Engineer: This site on dephospho-CoA kinase from Actinomycetota combines a β-strand, whose backbone needs hydrogen-bond partners, with helices bearing both greasy and charged side chains. How does a nanobody satisfy all that?

The target sequence: MRQKVASADSRYLAMLIVGLTGGMGVGKSTVAQLLSEKGAKVIDVDALGRQIIEAGGSAVSDVIRRFGPAVASGDGGINRAALAEIVFGDEEQLTALEEISHPAINDLLDQTVEEIQSRDSIVVYDMAVLVESRLGCDTQHPYEVVVVVEAPMSDRLERLKNQRGIAESDALARIELQASDEERRAVAQFIIANGGDLDSLADATIELWDQLELLLESKNS

The starting nanobody: QVQLVETGGGLVQAGGSLRLSCAASGNISSFFTVGWYRQAPGKQRELVAAIYVLGLIKYADSVQGRFTISRDNAKNAVYLQMNSLTPEDTAVYFCNAEKGLLGRSKEEYEYWGQGTQVTVSS

The predicted pose of the binder on its target:
Amino acid sequence: MRQKVASADSRYLAMLIVGLTGGMGVGKSTVAQLLSEKGAKVIDVDALGRQIIEAGGSAVSDVIRRFGPAVASGDGGINRAALAEIVFGDEEQLTALEEISHPAINDLLDQTVEEIQSRDSIVVYDMAVLVESRLGCDTQHPYEVVVVVEAPMSDRLERLKNQRGIAESDALARIELQASDEERRAVAQFIIANGGDLDSLADATIELWDQLELLLESKNS
Amino acid sequence: QVQLVETGGGLVQAGGSLRLSCAASGNISSFFTVGWYRQAPGKQRELVAAIYVLGLIKYADSVQGRFTISRDNAKNAVYLQMNSLTPEDTAVYFCNAEKGLLGRSKEEYEYWGQGTQVTVSS
Repeated sequence: MRQKVASADSRYLAMLIVGLTGGMGVGKSTVAQLLSEKGAKVIDVDALGRQIIEAGGSAVSDVIRRFGPAVASGDGGINRAALAEIVFGDEEQLTALEEISHPAINDLLDQTVEEIQSRDSIVVYDMAVLVESRLGCDTQHPYEVVVVVEAPMSDRLERLKNQRGIAESDALARIELQASDEERRAVAQFIIANGGDLDSLADATIELWDQLELLLESKNS
Repeated sequence: QVQLVETGGGLVQAGGSLRLSCAASGNISSFFTVGWYRQAPGKQRELVAAIYVLGLIKYADSVQGRFTISRDNAKNAVYLQMNSLTPEDTAVYFCNAEKGLLGRSKEEYEYWGQGTQVTVSS
């Protein structure tokens, strides 16, 4: 049996792995883009979640085995709408899905990290669900530092309406289902306040980057 | 909303030792820095020692080699072992914890204990 990359490797030990999260509408994607422009290797964990159930995805067979052939798509992946109808409002079915999907996402995340060749990489796990799950935590390369993006509720609602067409009452209901700001603050070492001004957000992201580089340097001492 | 409570202060003879403890009501691993400051009468508060989130430790020059900071994440505690004390170490010692606060967030992410008195007699 081949051991996963749990053994020390000077390249692996030099990486700093950051969990980036925030509630709906906070502008997390802007922070992720700014960090990428500074040189971060940003991994979209939500995209990995879609990838594992698309055609050829590692979780397709297990999902069909558990939930039946009605969730299969004609293209060889999973029909996400059919799957959603089975798990909607049903905590046991959602738990059963997560018991399949989360390990598969974490495996794909580990593979993605292991392909990074730079010794001085700052790696960012871009995660909508960090507090709510063990994604990026129960892996060979767990995140070590948590960054939370926050924004005023009025700004969040406006972004959700303008960017996704989500009505205020629906947005509020969806936000209520997520972890609270208090719950995110309880695990975060860094908090970025997004007041809506892009220049201020860029300045805050530069300051964050400098602190992340300091932490990376401390690992290499 | 995070509370820090210091214990272990007191009166000690010069050359003696004390161990300060700081108990936190919240998860201390969620802070960018945790550490100890002190304030002597008529002086400004000064850093004594700090631990950064990934274990980097900094000491004030005046205590290097005599004081040792440590933490126990499972107990949510920070410690300061103080050896070879001199009267110049007499001060109120404060536990501190800070998030890396960026942008226009409220200052409520910096937390202080009430302080514990350390008095070193000659």

Analyst: Initially, its CDR3 pairs backbones with the target strand around I191, while CDR1 and CDR2 lie against neighbouring side chains. Numbering runs sequentially along each chain, without an antibody scheme. All structures and binding effects here come from prediction, not laboratory measurement.

Engineer: What does Y52L do in CDR2, where the tyrosine only grazes target L214?

Analyst: The modelled interaction gets weaker, with no reliable pose. So faint a contact hardly explains that; the ring may support the loop.

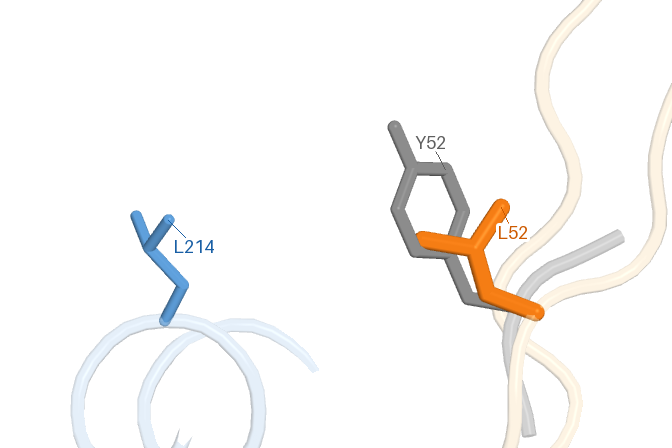
Y52L near target L214, with the old side chain gray, the new one orange and target residues blue. Here and below, any dashes link polar atoms that lie close in one sampled model; the description keeps to bonds found in a majority of the models.

Engineer: In CDR3, G100 makes backbone hydrogen bonds with target Q189 and I191. What about G100A?

Analyst: It is predicted to stabilize the complex and enters the parent sequence. Alanine keeps both bonds and reaches target F190, although binder F32 loses target Q211 and L215. The methyl probably fills a small gap and stiffens the loop.

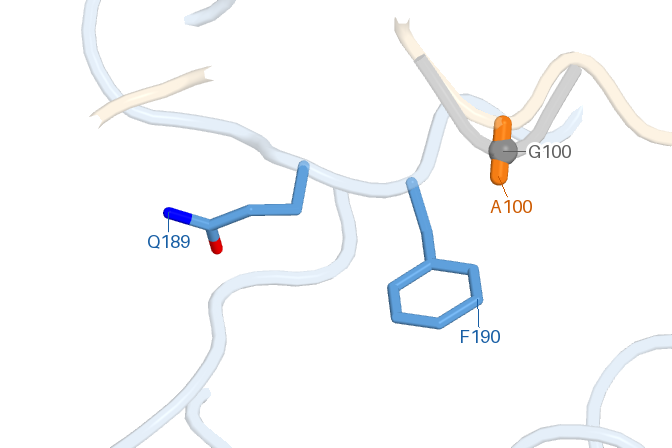
G100A beside target Q189 and F190.

Engineer: L54R comes with Y109N. CDR2's L54 rests against target V145, L215 and K219; CDR3's Y109 hydrogen-bonds to target R185 and lies against it and I191.

Analyst: Together they are predicted to be severely damaging, leaving no credible pose. Arginine brings charge to a greasy patch and asparagine removes a ring, so either could be responsible.

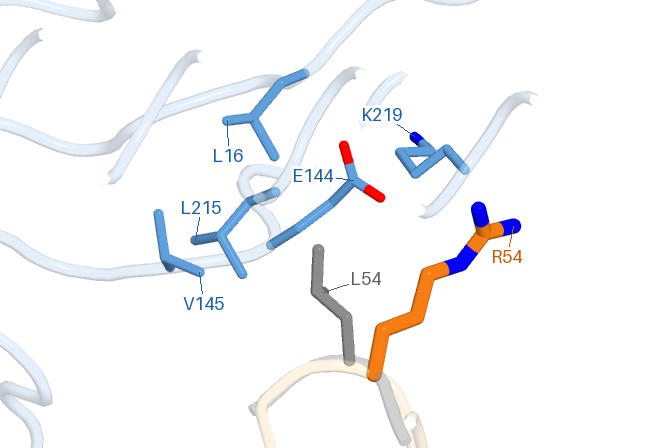
L54R, overlaid on the earlier pose, near target V145, L215 and K219.

Engineer: And Y109D alone, replacing that ring against target R185 and I191?

Analyst: The modelled interaction gets far weaker, without a dependable pose. Aspartate could attract arginine, but probably lacks the reach and surface, and target E150 may repel it.

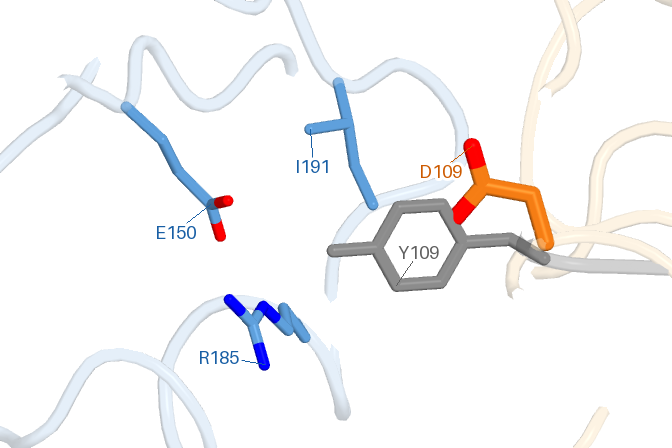
Y109D, overlaid on the earlier pose, near target E150, R185 and I191.

Engineer: This step pairs F31R in CDR1 with S105L in CDR3. The old residues merely brush target Q189 and A193, respectively.

Analyst: The pair is predicted to destabilize the complex greatly, and no convincing pose emerges. Those light contacts don't explain it, and the edits can't be separated.

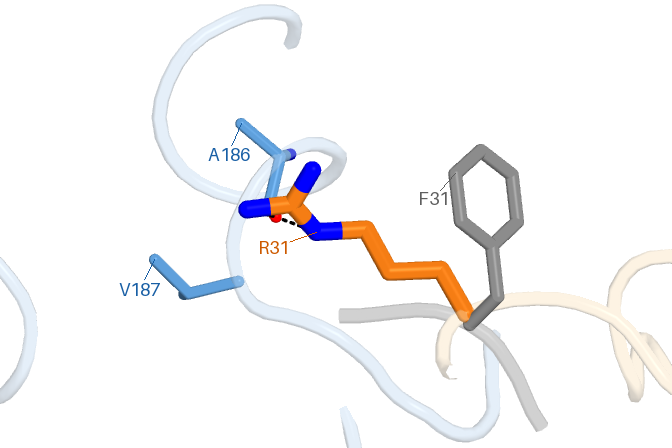
F31R near target A186 and V187.

Engineer: CDR2's V53 nestles against target V145, Q189 and L215. How does V53Y fare?

Analyst: It is predicted to be highly damaging, and the placement becomes uncertain. Tyrosine is probably too bulky for the space valine occupies.

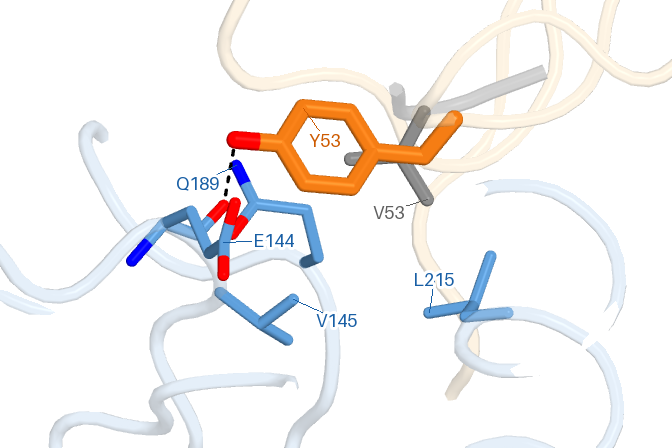
V53Y among target E144, V145, Q189 and L215.

Engineer: What about F31I with L102S? F31 skims target Q189. CDR3's L102 pairs backbones with target I191 and A193 and contacts I192, E207 and L208.

Analyst: The modelled interaction gets much weaker, with no trustworthy pose. Serine plausibly gives up hydrophobic burial, but F31I may contribute too.

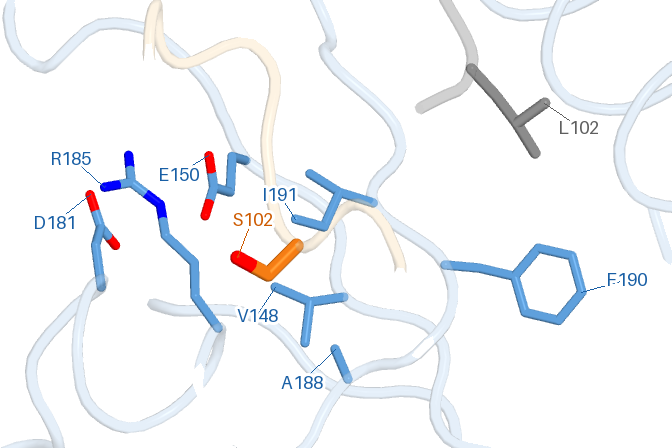
L102S, overlaid on the earlier pose, with target residues including R185, F190 and I191.

Engineer: CDR3's K99 hydrogen-bonds to the target backbone at R185 and A188 and leans on I191. What does K99M do?

Analyst: It is predicted to destabilize the complex sharply, leaving the pose unresolved. Methionine retains a long chain but lacks the ammonium group, which likely satisfies carbonyls at the end of that target helix.

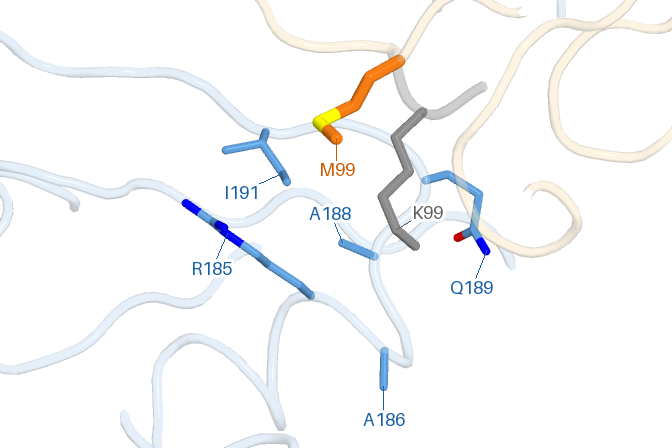
K99M near target R185, A188 and I191.

Engineer: In CDR3, L101 sits against target I191. And L101Y?

Analyst: The edit is predicted to be tolerated, with no real gain, so leucine stays. Tyrosine touches the same residue, and binder F32 regains target Q211. The extra bulk apparently adds little.

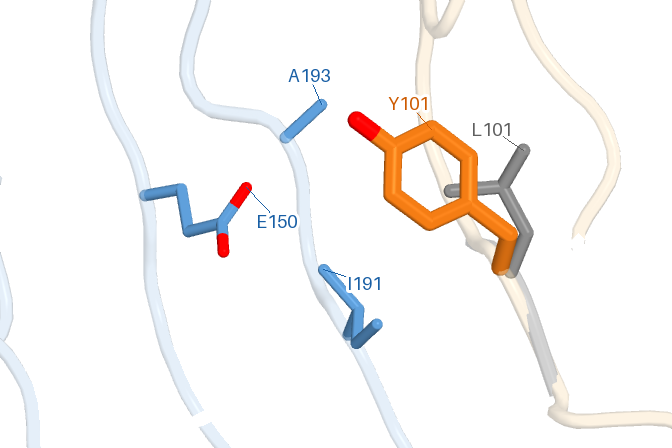
L101Y near target E150, I191 and A193.

Engineer: Now L102F with R104G, both in CDR3. L102 bonds to the target strand and touches I192, E207 and L208; R104 barely reaches target A193.

Analyst: The modelled interaction gets stronger, and both join the parent sequence. F102 keeps the backbone bonds and meets target F190, A204, E207, L208 and Q211, while G104 stays peripheral. The ring may fill the space between strand and helix better, but neither edit is isolated.

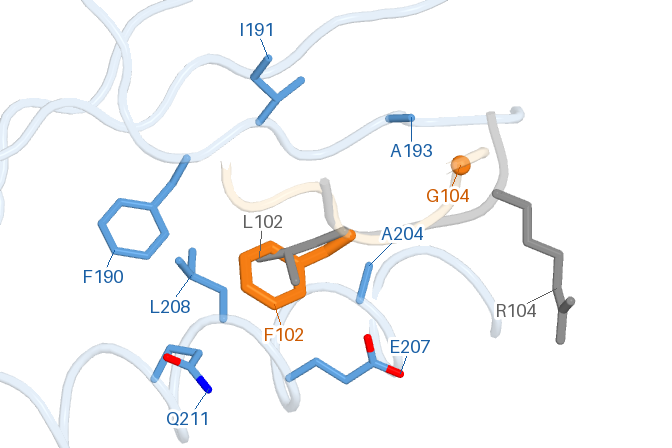
L102F and R104G with target residues including F190, A193, A204 and L208.

Engineer: CDR1's F32 lies on target F190. What happens with F32L?

Analyst: The modelled interaction is essentially unchanged, and the edit isn't kept. Leucine still covers F190, though binder L54 loses target V145. A nonpolar side chain seems sufficient.

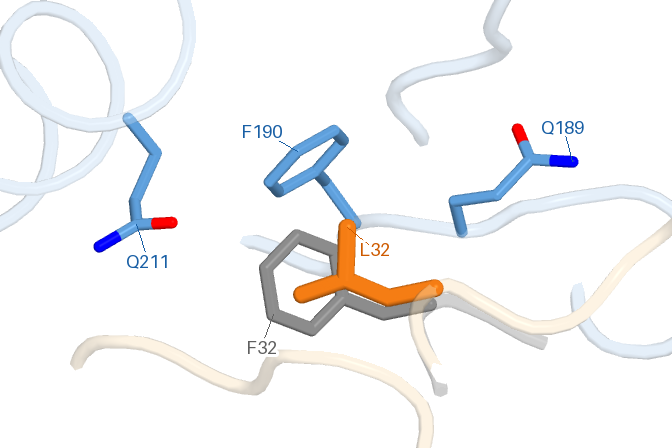
F32L near target Q189, F190 and Q211.

Engineer: L54 now contacts target E144, V145, L215 and K219. What about its isomer, through L54I?

Analyst: That is predicted to be damaging. Isoleucine only grazes target L16, V145, L215 and K219. Branching nearer the backbone probably spoils the fit despite similar hydrophobicity.

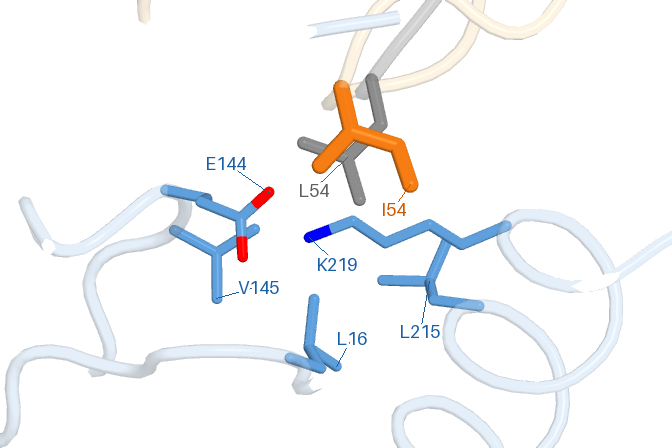
L54I near target L16, V145, L215 and K219.

Engineer: CDR3's E110 has no lasting target contact. What does E110D do?

Analyst: The modelled interaction gets far weaker. Aspartate makes no steady contact either, so the interface offers no explanation; an effect on loop shape is one possibility.

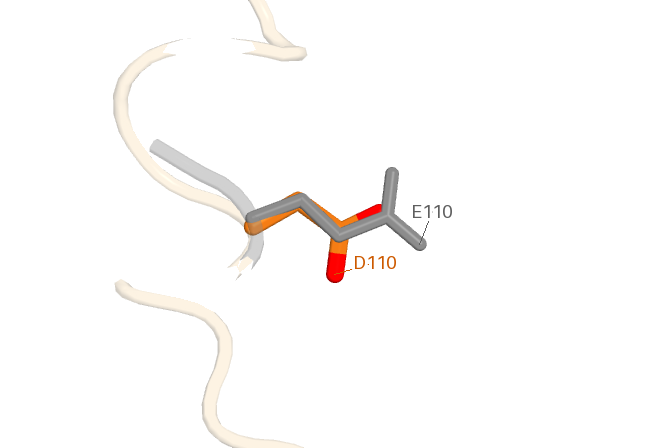
E110D, with the old binder overlaid on the new pose and no target residue close enough to draw.

Engineer: Nearby E108 also lacks a steady target partner. And E108S?

Analyst: It is predicted to be tolerated, without benefit, so glutamate remains. Serine finds no partner, and binder L54 loses target L215. The charge seems dispensable in this parent sequence.

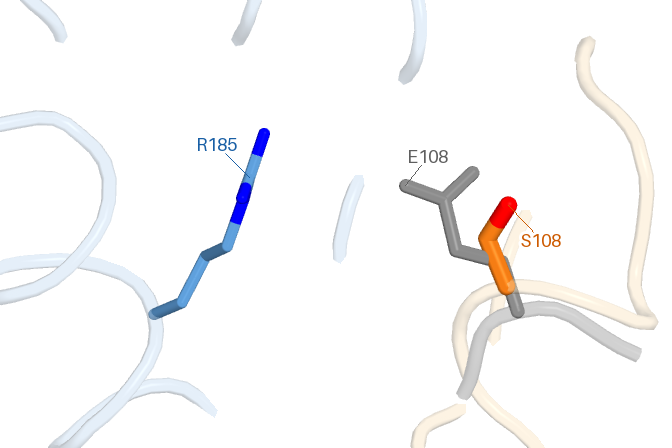
E108S near target R185.

Engineer: How about F31L alone, where phenylalanine just brushes target Q189?

Analyst: It is predicted to destabilize the complex substantially. Leucine settles against target V187 and Q189, and binder V53 gains target F190. However, binder S29 and S30 lose their hydrogen bonds to target Q189 and A186, and S30 leaves V187. The ring may hold CDR1 in shape.

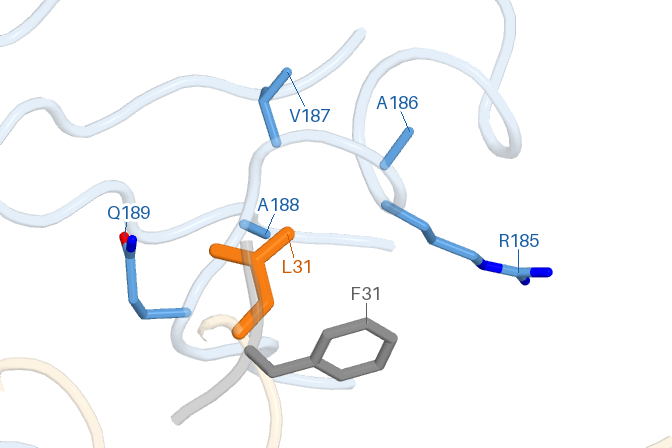
F31L beside target residues R185 through Q189.

Engineer: What does F32D do to the contact with target F190?

Analyst: It is predicted to be very damaging, with no reliable pose. Since leucine is tolerated, the likely problem is a short, charged group against a nonpolar ring.

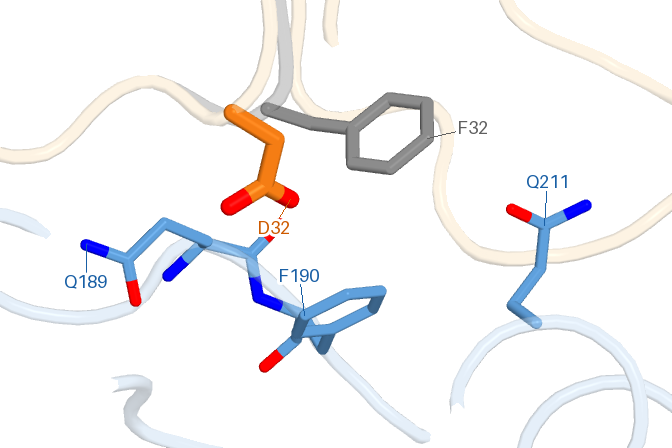
F32D, overlaid on the earlier pose, near target Q189, F190 and Q211.

Engineer: And L101V, shortening the side chain against target I191?

Analyst: The modelled interaction gets much stronger, and valine enters the parent sequence. It still touches I191, so its contacts don't explain the gain. Valine's preference for β-strands may steady the backbone pairing, an advantage tyrosine apparently doesn't match.

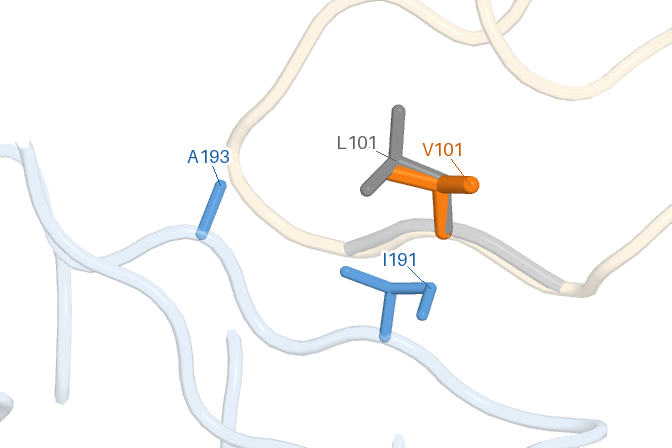
L101V near target I191 and A193.

Engineer: Which design comes out best overall?

Analyst: The one carrying G100A, L101V, L102F and R104G. Its modelled interaction is far stronger than the starting design's, and its interface is confidently predicted. There, binder E108 also forms a salt bridge with target R185, and binder Y109 hydrogen-bonds to target E150.

Its sequence: QVQLVETGGGLVQAGGSLRLSCAASGNISSFFTVGWYRQAPGKQRELVAAIYVLGLIKYADSVQGRFTISRDNAKNAVYLQMNSLTPEDTAVYFCNAEKAVFGGSKEEYEYWGQGTQVTVSS

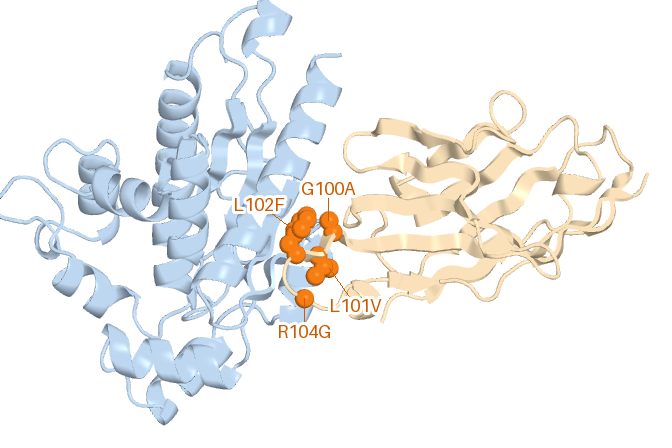
The final complex, with the target pale blue, the binder pale orange and side chains differing from the start as orange spheres.

Engineer: So what does this target want from a binder?

Analyst: The predictions favor CDR3 backbone pairing with target Q189, I191 and A193, using small alanine at binder position 100, compact valine at 101 and a large hydrophobe at 102, where phenylalanine comes paired with G104. They favor K99 for the target's backbone carbonyls and aromatic Y109 against target R185.

Around that core, they favor nonpolar phenylalanine or leucine at binder position 32, valine at 53 and leucine at 54, covering target F190, V145 and L215. Binder S29 and S30 add hydrogen bonds.

They disfavor aspartate at binder positions 32 and 109, tyrosine at 53, isoleucine at 54 and methionine at 99. They also favor keeping binder F31, Y52 and E110, since touching little of the target doesn't make a residue safe to change.